# Side-chain changes in a minibinder against a bacterial nucleotidyltransferase domain

## The starting design and its position on the target

The starting design was a 77-residue minibinder that laid two helices against a bacterial polymerase beta nucleotidyltransferase domain-containing protein. All structures and binding outcomes described here were predicted by computer, and none was measured.

Target sequence: MTKPIHEIQQAYPADVARNLARAVAILKAGGCQEVYLFGSTATGTRHVGSDLDFAVRGCPPHAFFQLLGQLLSELEHPVDLVDLDLSSPFVEALLSSEELVYLG

Starting binder sequence: MTLKEIVTQWAKEGIEEFRKNLSRKSVRKARILFRHMRQHLREKGKLSPEIEKLIDELEEKYVKELKEEIKELEANN

Folding the sequences together gives this model.
Amino acid sequence: MTKPIHEIQQAYPADVARNLARAVAILKAGGCQEVYLFGSTATGTRHVGSDLDFAVRGCPPHAFFQLLGQLLSELEHPVDLVDLDLSSPFVEALLSSEELVYLG
Amino acid sequence: MTLKEIVTQWAKEGIEEFRKNLSRKSVRKARILFRHMRQHLREKGKLSPEIEKLIDELEEKYVKELKEEIKELEANN
Repeated sequence: MTKPIHEIQQAYPADVARNLARAVAILKAGGCQEVYLFGSTATGTRHVGSDLDFAVRGCPPHAFFQLLGQLLSELEHPVDLVDLDLSSPFVEALLSSEELVYLG
Repeated sequence: MTLKEIVTQWAKEGIEEFRKNLSRKSVRKARILFRHMRQHLREKGKLSPEIEKLIDELEEKYVKELKEEIKELEANN
């Protein structure tokens, strides 16, 4: 279940909230099962020019780079996208950090 | 499909998204796309020297193409 738009709008500045909602729509439409926010926006330490850092689970392997391209094209902020289904020290650290905020 | 064919298709599909709204920022977006592609394959243990060379060639090709397309768009305005 995607997080309702009003909850996102209440938790984040208006421009950030708009971009988060757009990213969730794009990633869910692309077939990703779970979408998370991490990084400075998720922790409340965002600076001007900071990336919007998204993490996904269940993303179709063939769609990942098309979706990254779509996010880079359509969002008003710099974007990072991480595939949580990969096995790496960064993903393991991220999963254990309690930094992930579920968006949808 | 072979890994080379998969990588080539990933690049094509990602770049086509930038062409839908071509702008001066599209070259920077392309470099970000290819950086993610290298990192993705590195994390899967599939970034051989052969595959990395292919990605470098694709990046150079598409960056050159996007620069020319941007010039044409600006010249026609």

Most of the site lay along one target helix. From the binder's first helix, Trp10 rested on target Phe65, Glu13 on target Gln66, and Phe18 on target Gly69 and Leu72. Binder Glu17 hydrogen-bonded to target Gln66 and lay near the like charge of target Glu74.

From the binder's second helix, Leu33, Met37 and His40 gathered around target Phe65, while Lys29 and Ile32 met target Leu72. Binder His36 reached Asp80 on a target strand, and binder His40, Glu43 and Lys44 touched the target loop carrying Leu86 and Ser88.

Each variant was made from, and compared with, the best design up to that point, called the reference. The starting design was the first reference.

## The nonpolar surface from target Phe65 to Leu72

Mutating binder leucine 33 to glutamate was predicted to reduce affinity. Leu33, on the second helix, had lain against target Phe65 and Leu68. The variant could not be placed reliably on the target, so its contacts were unknown. A likely explanation was the cost of stripping water from a carboxylate beside nonpolar side chains that offered it no partner.

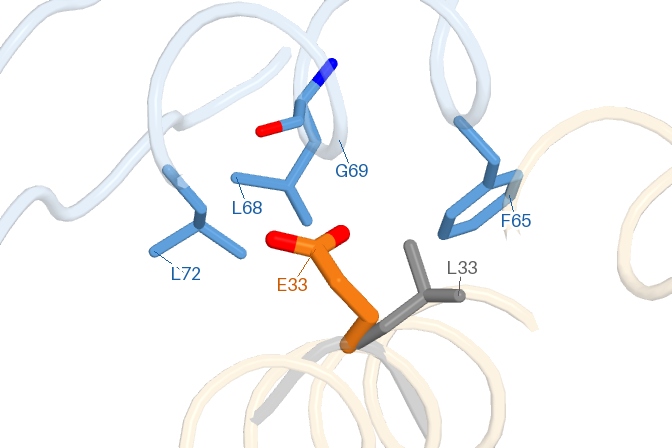
Binder leucine 33 (gray) to glutamate (orange), overlaid on the earlier design's pose, with target Phe65, Leu68, Gly69 and Leu72 in blue. Here and below, any dashes link polar atoms that lie close in one sampled model; the description keeps to bonds found in a majority of the models.

For binder methionine 37 to tyrosine, the computed binding outcome against the reference was a loss. Met37, one turn farther along the same helix, had touched target Phe65. No dependable structure emerged with tyrosine. Methionine can bend around an aromatic neighbor, and a broad, rigid ring may have been harder to accommodate.

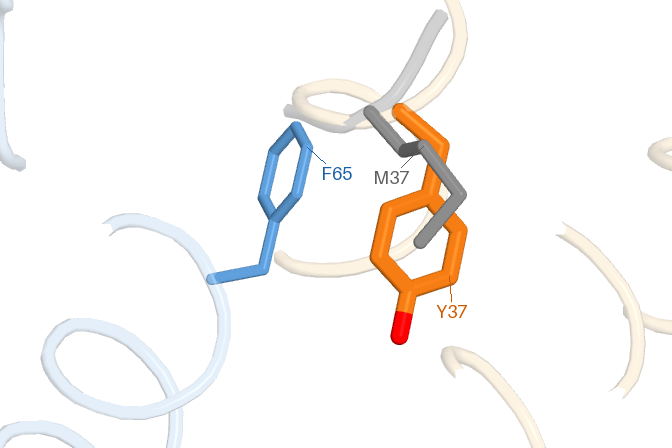
Binder methionine 37 to tyrosine, beside target Phe65.

Changing binder phenylalanine 18 to tyrosine yielded what was modelled as a looser binder. Phe18 had covered target Gly69 and Leu72, and the variant's position on the target was uncertain. The mutation added only a hydroxyl, which suggested that this spot tolerated extra length or polarity poorly.

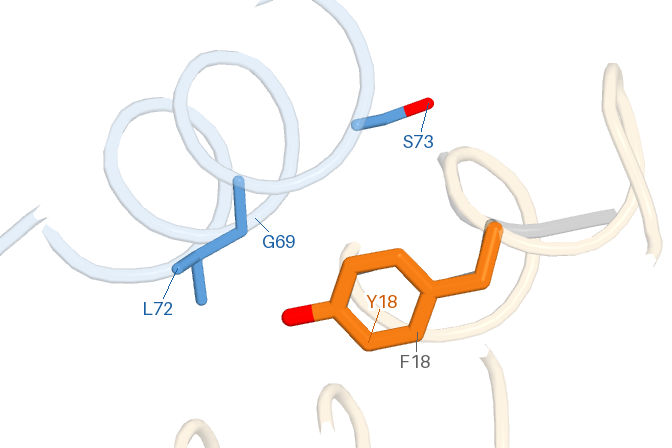
Binder phenylalanine 18 to tyrosine, with target Gly69, Leu72 and Ser73.

Relative to the reference, binder tryptophan 10 to glutamate gave a roughly equivalent binder in the prediction. Trp10 had leaned on target Phe65 from the first helix, and replacing such a ring with a charge would ordinarily be costly. The variant had no trustworthy placement, so contacts could not explain the result. The mutation was not kept.

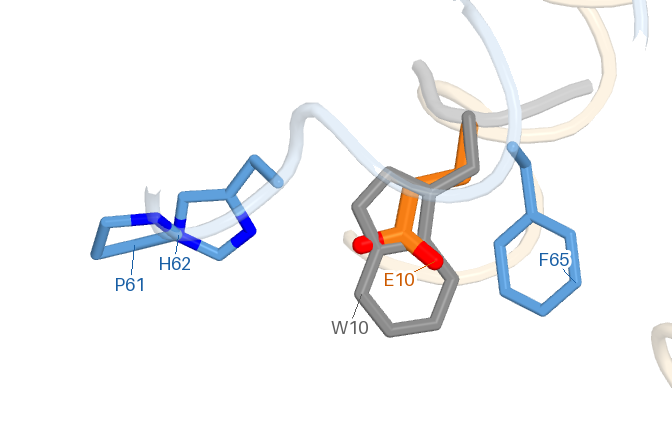
Binder tryptophan 10 to glutamate, with target Pro61, His62 and Phe65.

For predicted binding, mutating binder tryptophan 10 to valine was detrimental. The modelled complex was too uncertain to show what replaced the contact with target Phe65. Valine is nonpolar but short, and its branching next to the backbone suits helices poorly. Either property might have contributed.

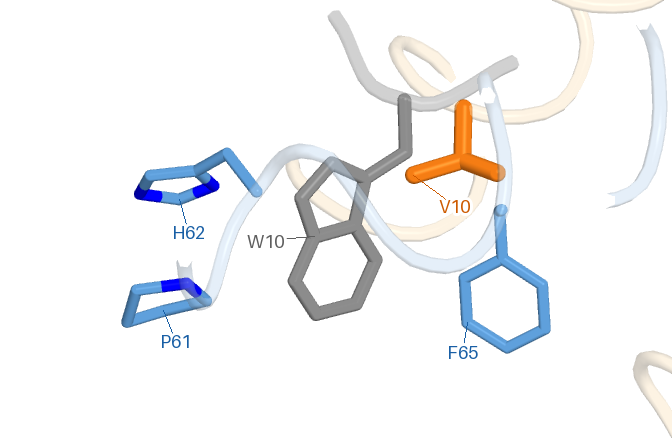
Binder tryptophan 10 to valine, near target Pro61, His62 and Phe65.

Binder tryptophan 10 to leucine was computed to be a probable impairment. Again, no reliable arrangement showed whether the new side chain reached target Phe65. Leucine favors helices, so poor helix formation could not explain both this loss and that with valine. Smaller size alone was also insufficient, since glutamate had been tolerated.

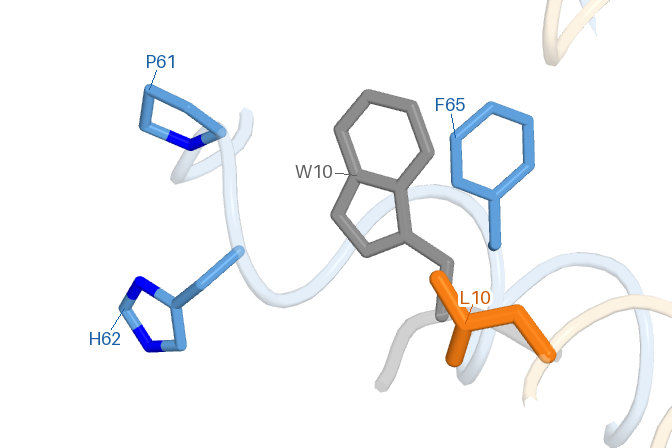
Binder tryptophan 10 to leucine, alongside target Pro61, His62 and Phe65.

Mutating binder methionine 37 to leucine was predicted to leave affinity about the same. Leu37 touched target Phe65 as methionine had, suggesting that an aliphatic side chain of similar size could serve where tyrosine had not. Elsewhere, binder Glu13 lost contact with target Gln66 and binder Leu33 with target Phe65, while binder Glu17 no longer lay close to target Glu74. These shifts may have offset one another, and the reference stood.

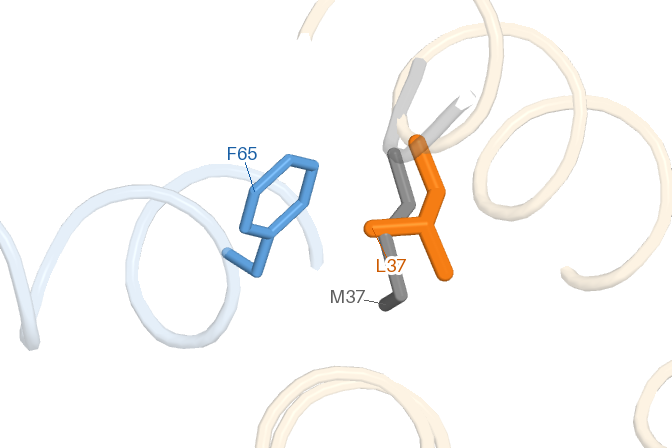
Binder methionine 37 to leucine, beside target Phe65.

For binder tryptophan 10 to phenylalanine, the modelled outcome was a loss of binding relative to the reference. The side chain remained aromatic, but the variant could not be positioned with confidence, leaving its contact with target Phe65 unresolved. Every nonpolar replacement tried here had thus fared worse while glutamate had not, a pattern the contacts did not explain.

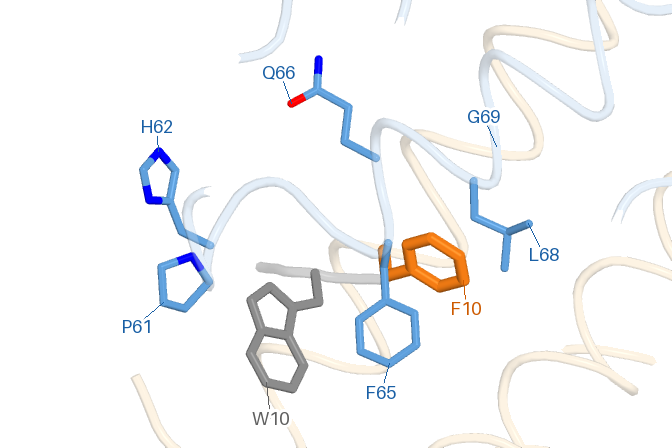
Binder tryptophan 10 to phenylalanine, with target Pro61, His62, Phe65, Gln66, Leu68 and Gly69.

## The polar contacts at target Gln66 and Asp80

Changing binder glutamate 13 to alanine yielded what was predicted to be a far tighter binder. Glu13 had rested against target Gln66, and Ala13 did the same, so the contacts alone did not account for the gain. Alanine strongly favors helices, and it may also have spared the interface a partly buried charge. This variant became the reference, and Ala13 was carried forward.

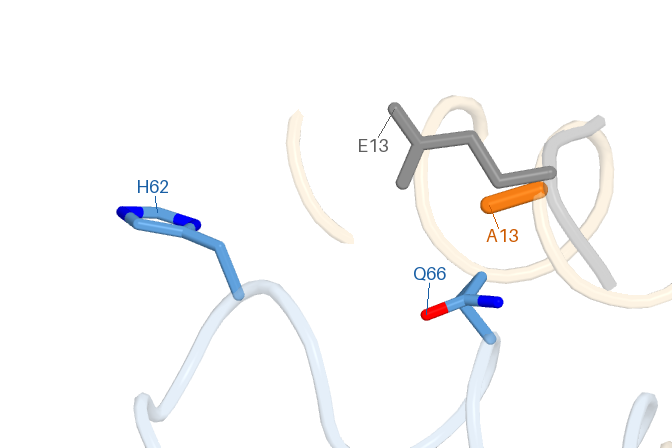
Binder glutamate 13 to alanine, with target His62 and Gln66.

Relative to this reference, binder histidine 36 to leucine made the design a poorer binder in the calculation. His36, on the second helix, had both touched target Leu68 and hydrogen-bonded to target Asp80. Leucine kept the nonpolar contact but could not form the bond, and binder Leu33 also lost contact with target Phe65. The position appeared to reward a side chain able to serve both its nonpolar and its acidic neighbor.

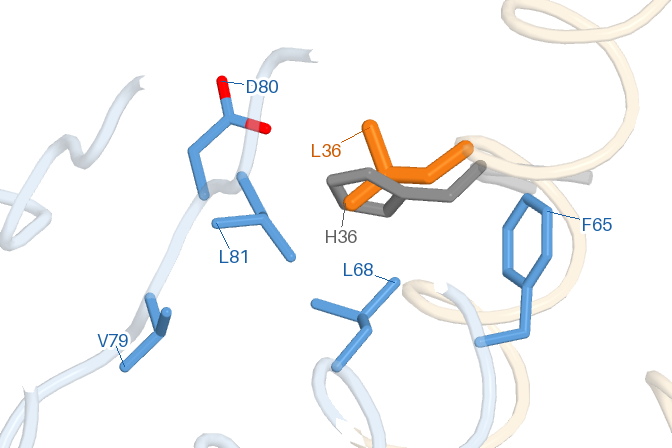
Binder histidine 36 to leucine, with target Phe65, Leu68, Val79, Asp80 and Leu81.

For computed binding, mutating binder glutamate 17 to serine was strongly detrimental. Glu17 had stretched across target Gln66, Gly69 and Gln70, hydrogen-bonding to Gln66. Ser17 retained the contact with target Gly69, and its backbone bonded to target Ser73. The lost reach and side-chain bond apparently outweighed any relief from removing a negative charge near target Glu74.

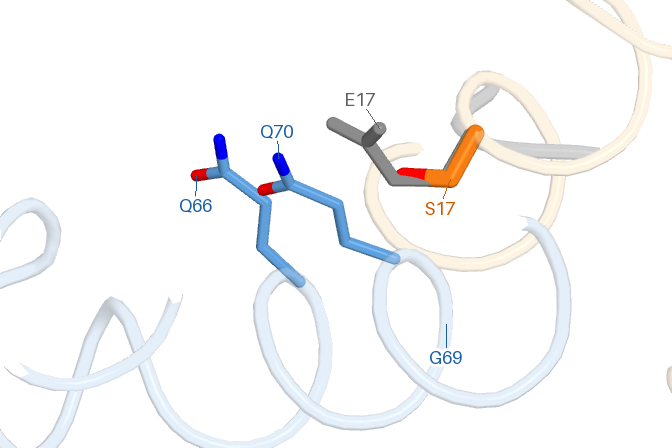
Binder glutamate 17 to serine, with target Gln66, Gly69 and Gln70.

## Target Leu72 and the flanking loops

Binder phenylalanine 18 to isoleucine was modelled as a probable improvement. Where the ring had lain on target Gly69 and Leu72, Ile18 only grazed those residues and target Ser73. Binder Glu17 was also no longer close to target Glu74. Added packing therefore did not explain the gain, although a more compact nonpolar residue may have let the helices settle better, consistent with the loss seen for tyrosine. The variant, carrying Ala13 and Ile18, became the reference.

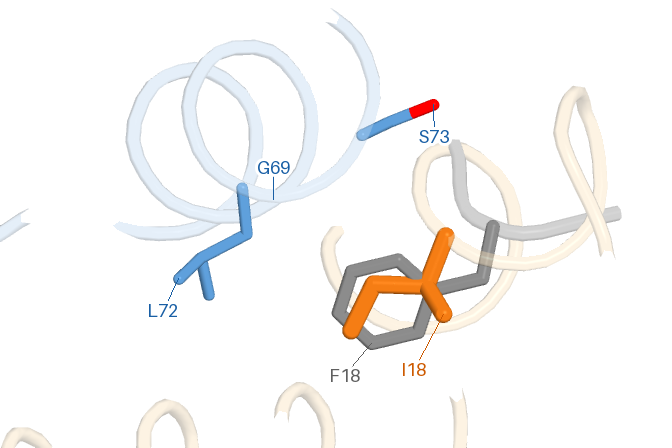
Binder phenylalanine 18 to isoleucine, with target Gly69, Leu72 and Ser73.

Mutating binder arginine 28 to valine was predicted to lower affinity. Arg28, on the second helix, had merely brushed Pro78 in a target loop, and Val28 made no consistent contact with the target. So small a contact hardly explained the loss. Valine may instead have made the binder's own helix less stable.

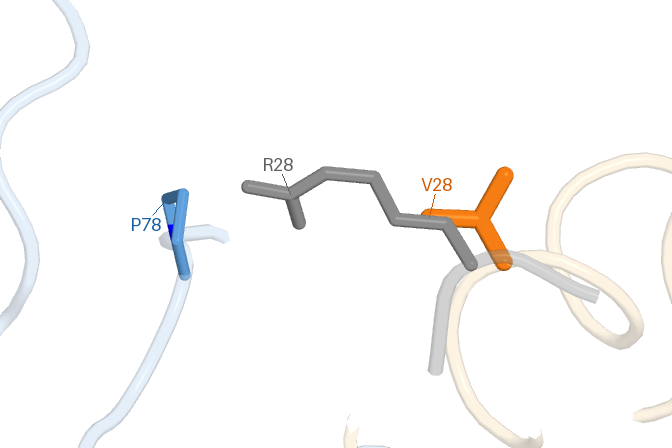
Binder arginine 28 to valine, with target Pro78.

For binder glutamate 43 to methionine, the computed binding outcome against the reference was a wash. Glu43, late in the second helix, had touched target Ser88, and Met43 reached target Leu86 as well. The added nonpolar contact brought no clear benefit, perhaps because it lay at the edge of the site. Glu43 was retained.

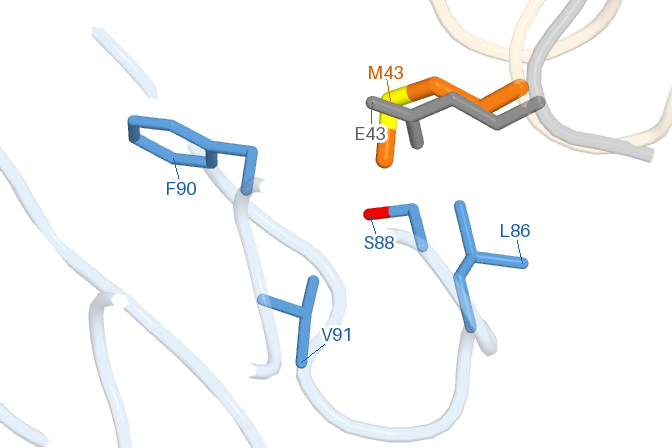
Binder glutamate 43 to methionine, with target Leu86, Ser88, Phe90 and Val91.

## The helix face at target Gly69 and the loop at Ser88

Changing binder glycine 14 to asparagine yielded a far looser binder in the prediction. Gly14, on the first helix, had made only glancing contact with target Phe65, Gln66 and Gly69. No reliable complex was obtained with asparagine. The absence of a side chain probably allowed the binder and target helices to approach closely, leaving little room for an amide.

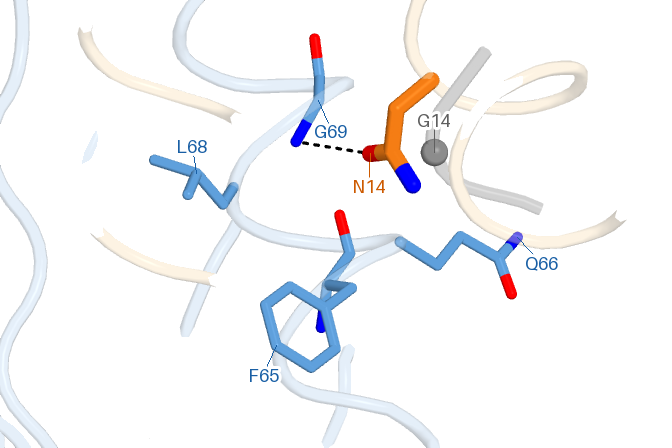
Binder glycine 14 to asparagine, with target Phe65, Gln66, Leu68 and Gly69.

Relative to the reference, binder glutamate 17 to lysine was predicted to make a much poorer binder. Like Glu17 in this reference, Lys17 lay along target Gln66, Gly69 and Gln70 and bonded through its backbone to target Ser73. Binder Ile18 even gained contact with target Gly69, but the hydrogen bond to target Gln66 disappeared. Serine had lost the same bond, which pointed to its importance, although charge reversal may also have mattered here.

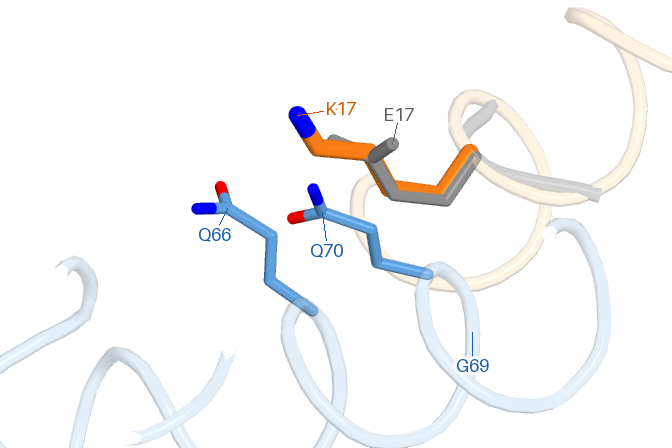
Binder glutamate 17 to lysine, beside target Gln66, Gly69 and Gln70.

For modelled binding, mutating binder glutamate 43 to tryptophan was neutral. Trp43 kept the contact with target Ser88 and added target Leu86, as methionine had, while binder Glu17 again lay near target Glu74. Together, the variants at position 43 suggested that covering more of this loop was worth little. The reference was unchanged.

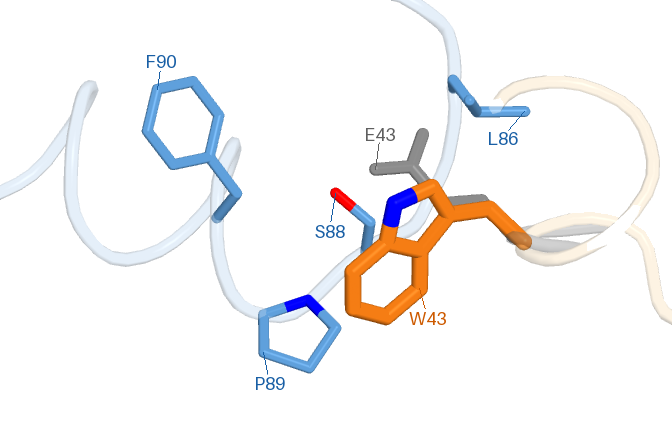
Binder glutamate 43 to tryptophan, with target Leu86, Ser88, Pro89 and Phe90.

Binder leucine 33 to tyrosine was computed to be a probable impairment, and a large one. Tyr33 kept leucine's contacts with target Phe65 and Leu68, extended to target Gly69 and Leu72, and hydrogen-bonded to the backbone of target Phe65. Binder Lys29 also gained a bond to the backbone of target Ser73. These additions did not explain the loss, though the larger ring may have crowded the center of the interface or buried its hydroxyl at a net cost.

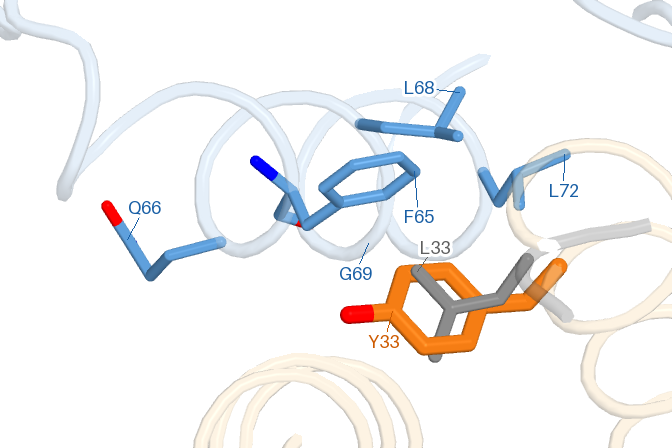
Binder leucine 33 to tyrosine, with target Phe65, Gln66, Leu68, Gly69 and Leu72.

## The interface as a whole

The best design of the series combined glutamate 13 to alanine with phenylalanine 18 to isoleucine. Its predicted binding was far better than that of the starting design, and its interface was modelled with confidence. That interface also included hydrogen bonds from binder Asn21 to target Ser73 and from binder His36 to the backbone of target Leu81.

Final binder sequence: MTLKEIVTQWAKAGIEEIRKNLSRKSVRKARILFRHMRQHLREKGKLSPEIEKLIDELEEKYVKELKEEIKELEANN

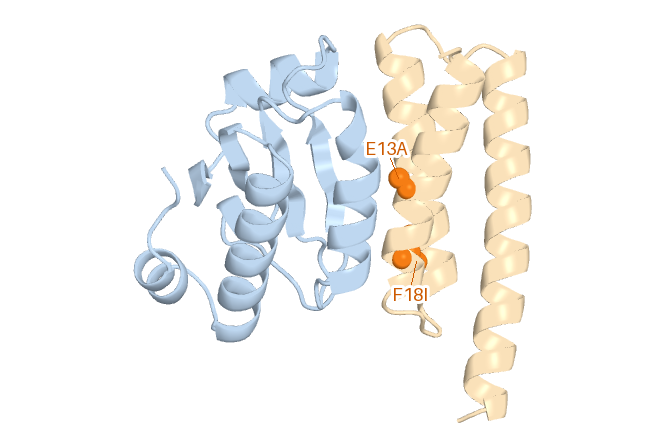
The whole final complex, with the target in pale blue, the binder in pale orange and the mutated binder side chains Ala13 and Ile18 as orange spheres.

The predictions favored a closely fitted nonpolar surface over target Phe65, Leu68, Gly69 and Leu72. On the binder, this meant leucine at position 33, methionine or leucine at 37, and isoleucine in preference to an aromatic ring at 18. Nothing tried surpassed tryptophan at 10, although its role remained unclear. Small residues, alanine at 13 and glycine at 14, were preferred where the binder's first helix passed target Gln66.

Around this center, the predictions favored hydrogen-bonding side chains, namely binder Glu17 for target Gln66 and binder His36 for target Asp80, and they preferred arginine to valine at binder position 28. Large nonpolar residues at binder position 43 offered no clear advantage. The changes to avoid in the binder, by these calculations, were tyrosine at 18, 33 or 37, a negative charge at 33, added bulk at 14, and mutations that gave up the side-chain hydrogen bonds at 17 and 36.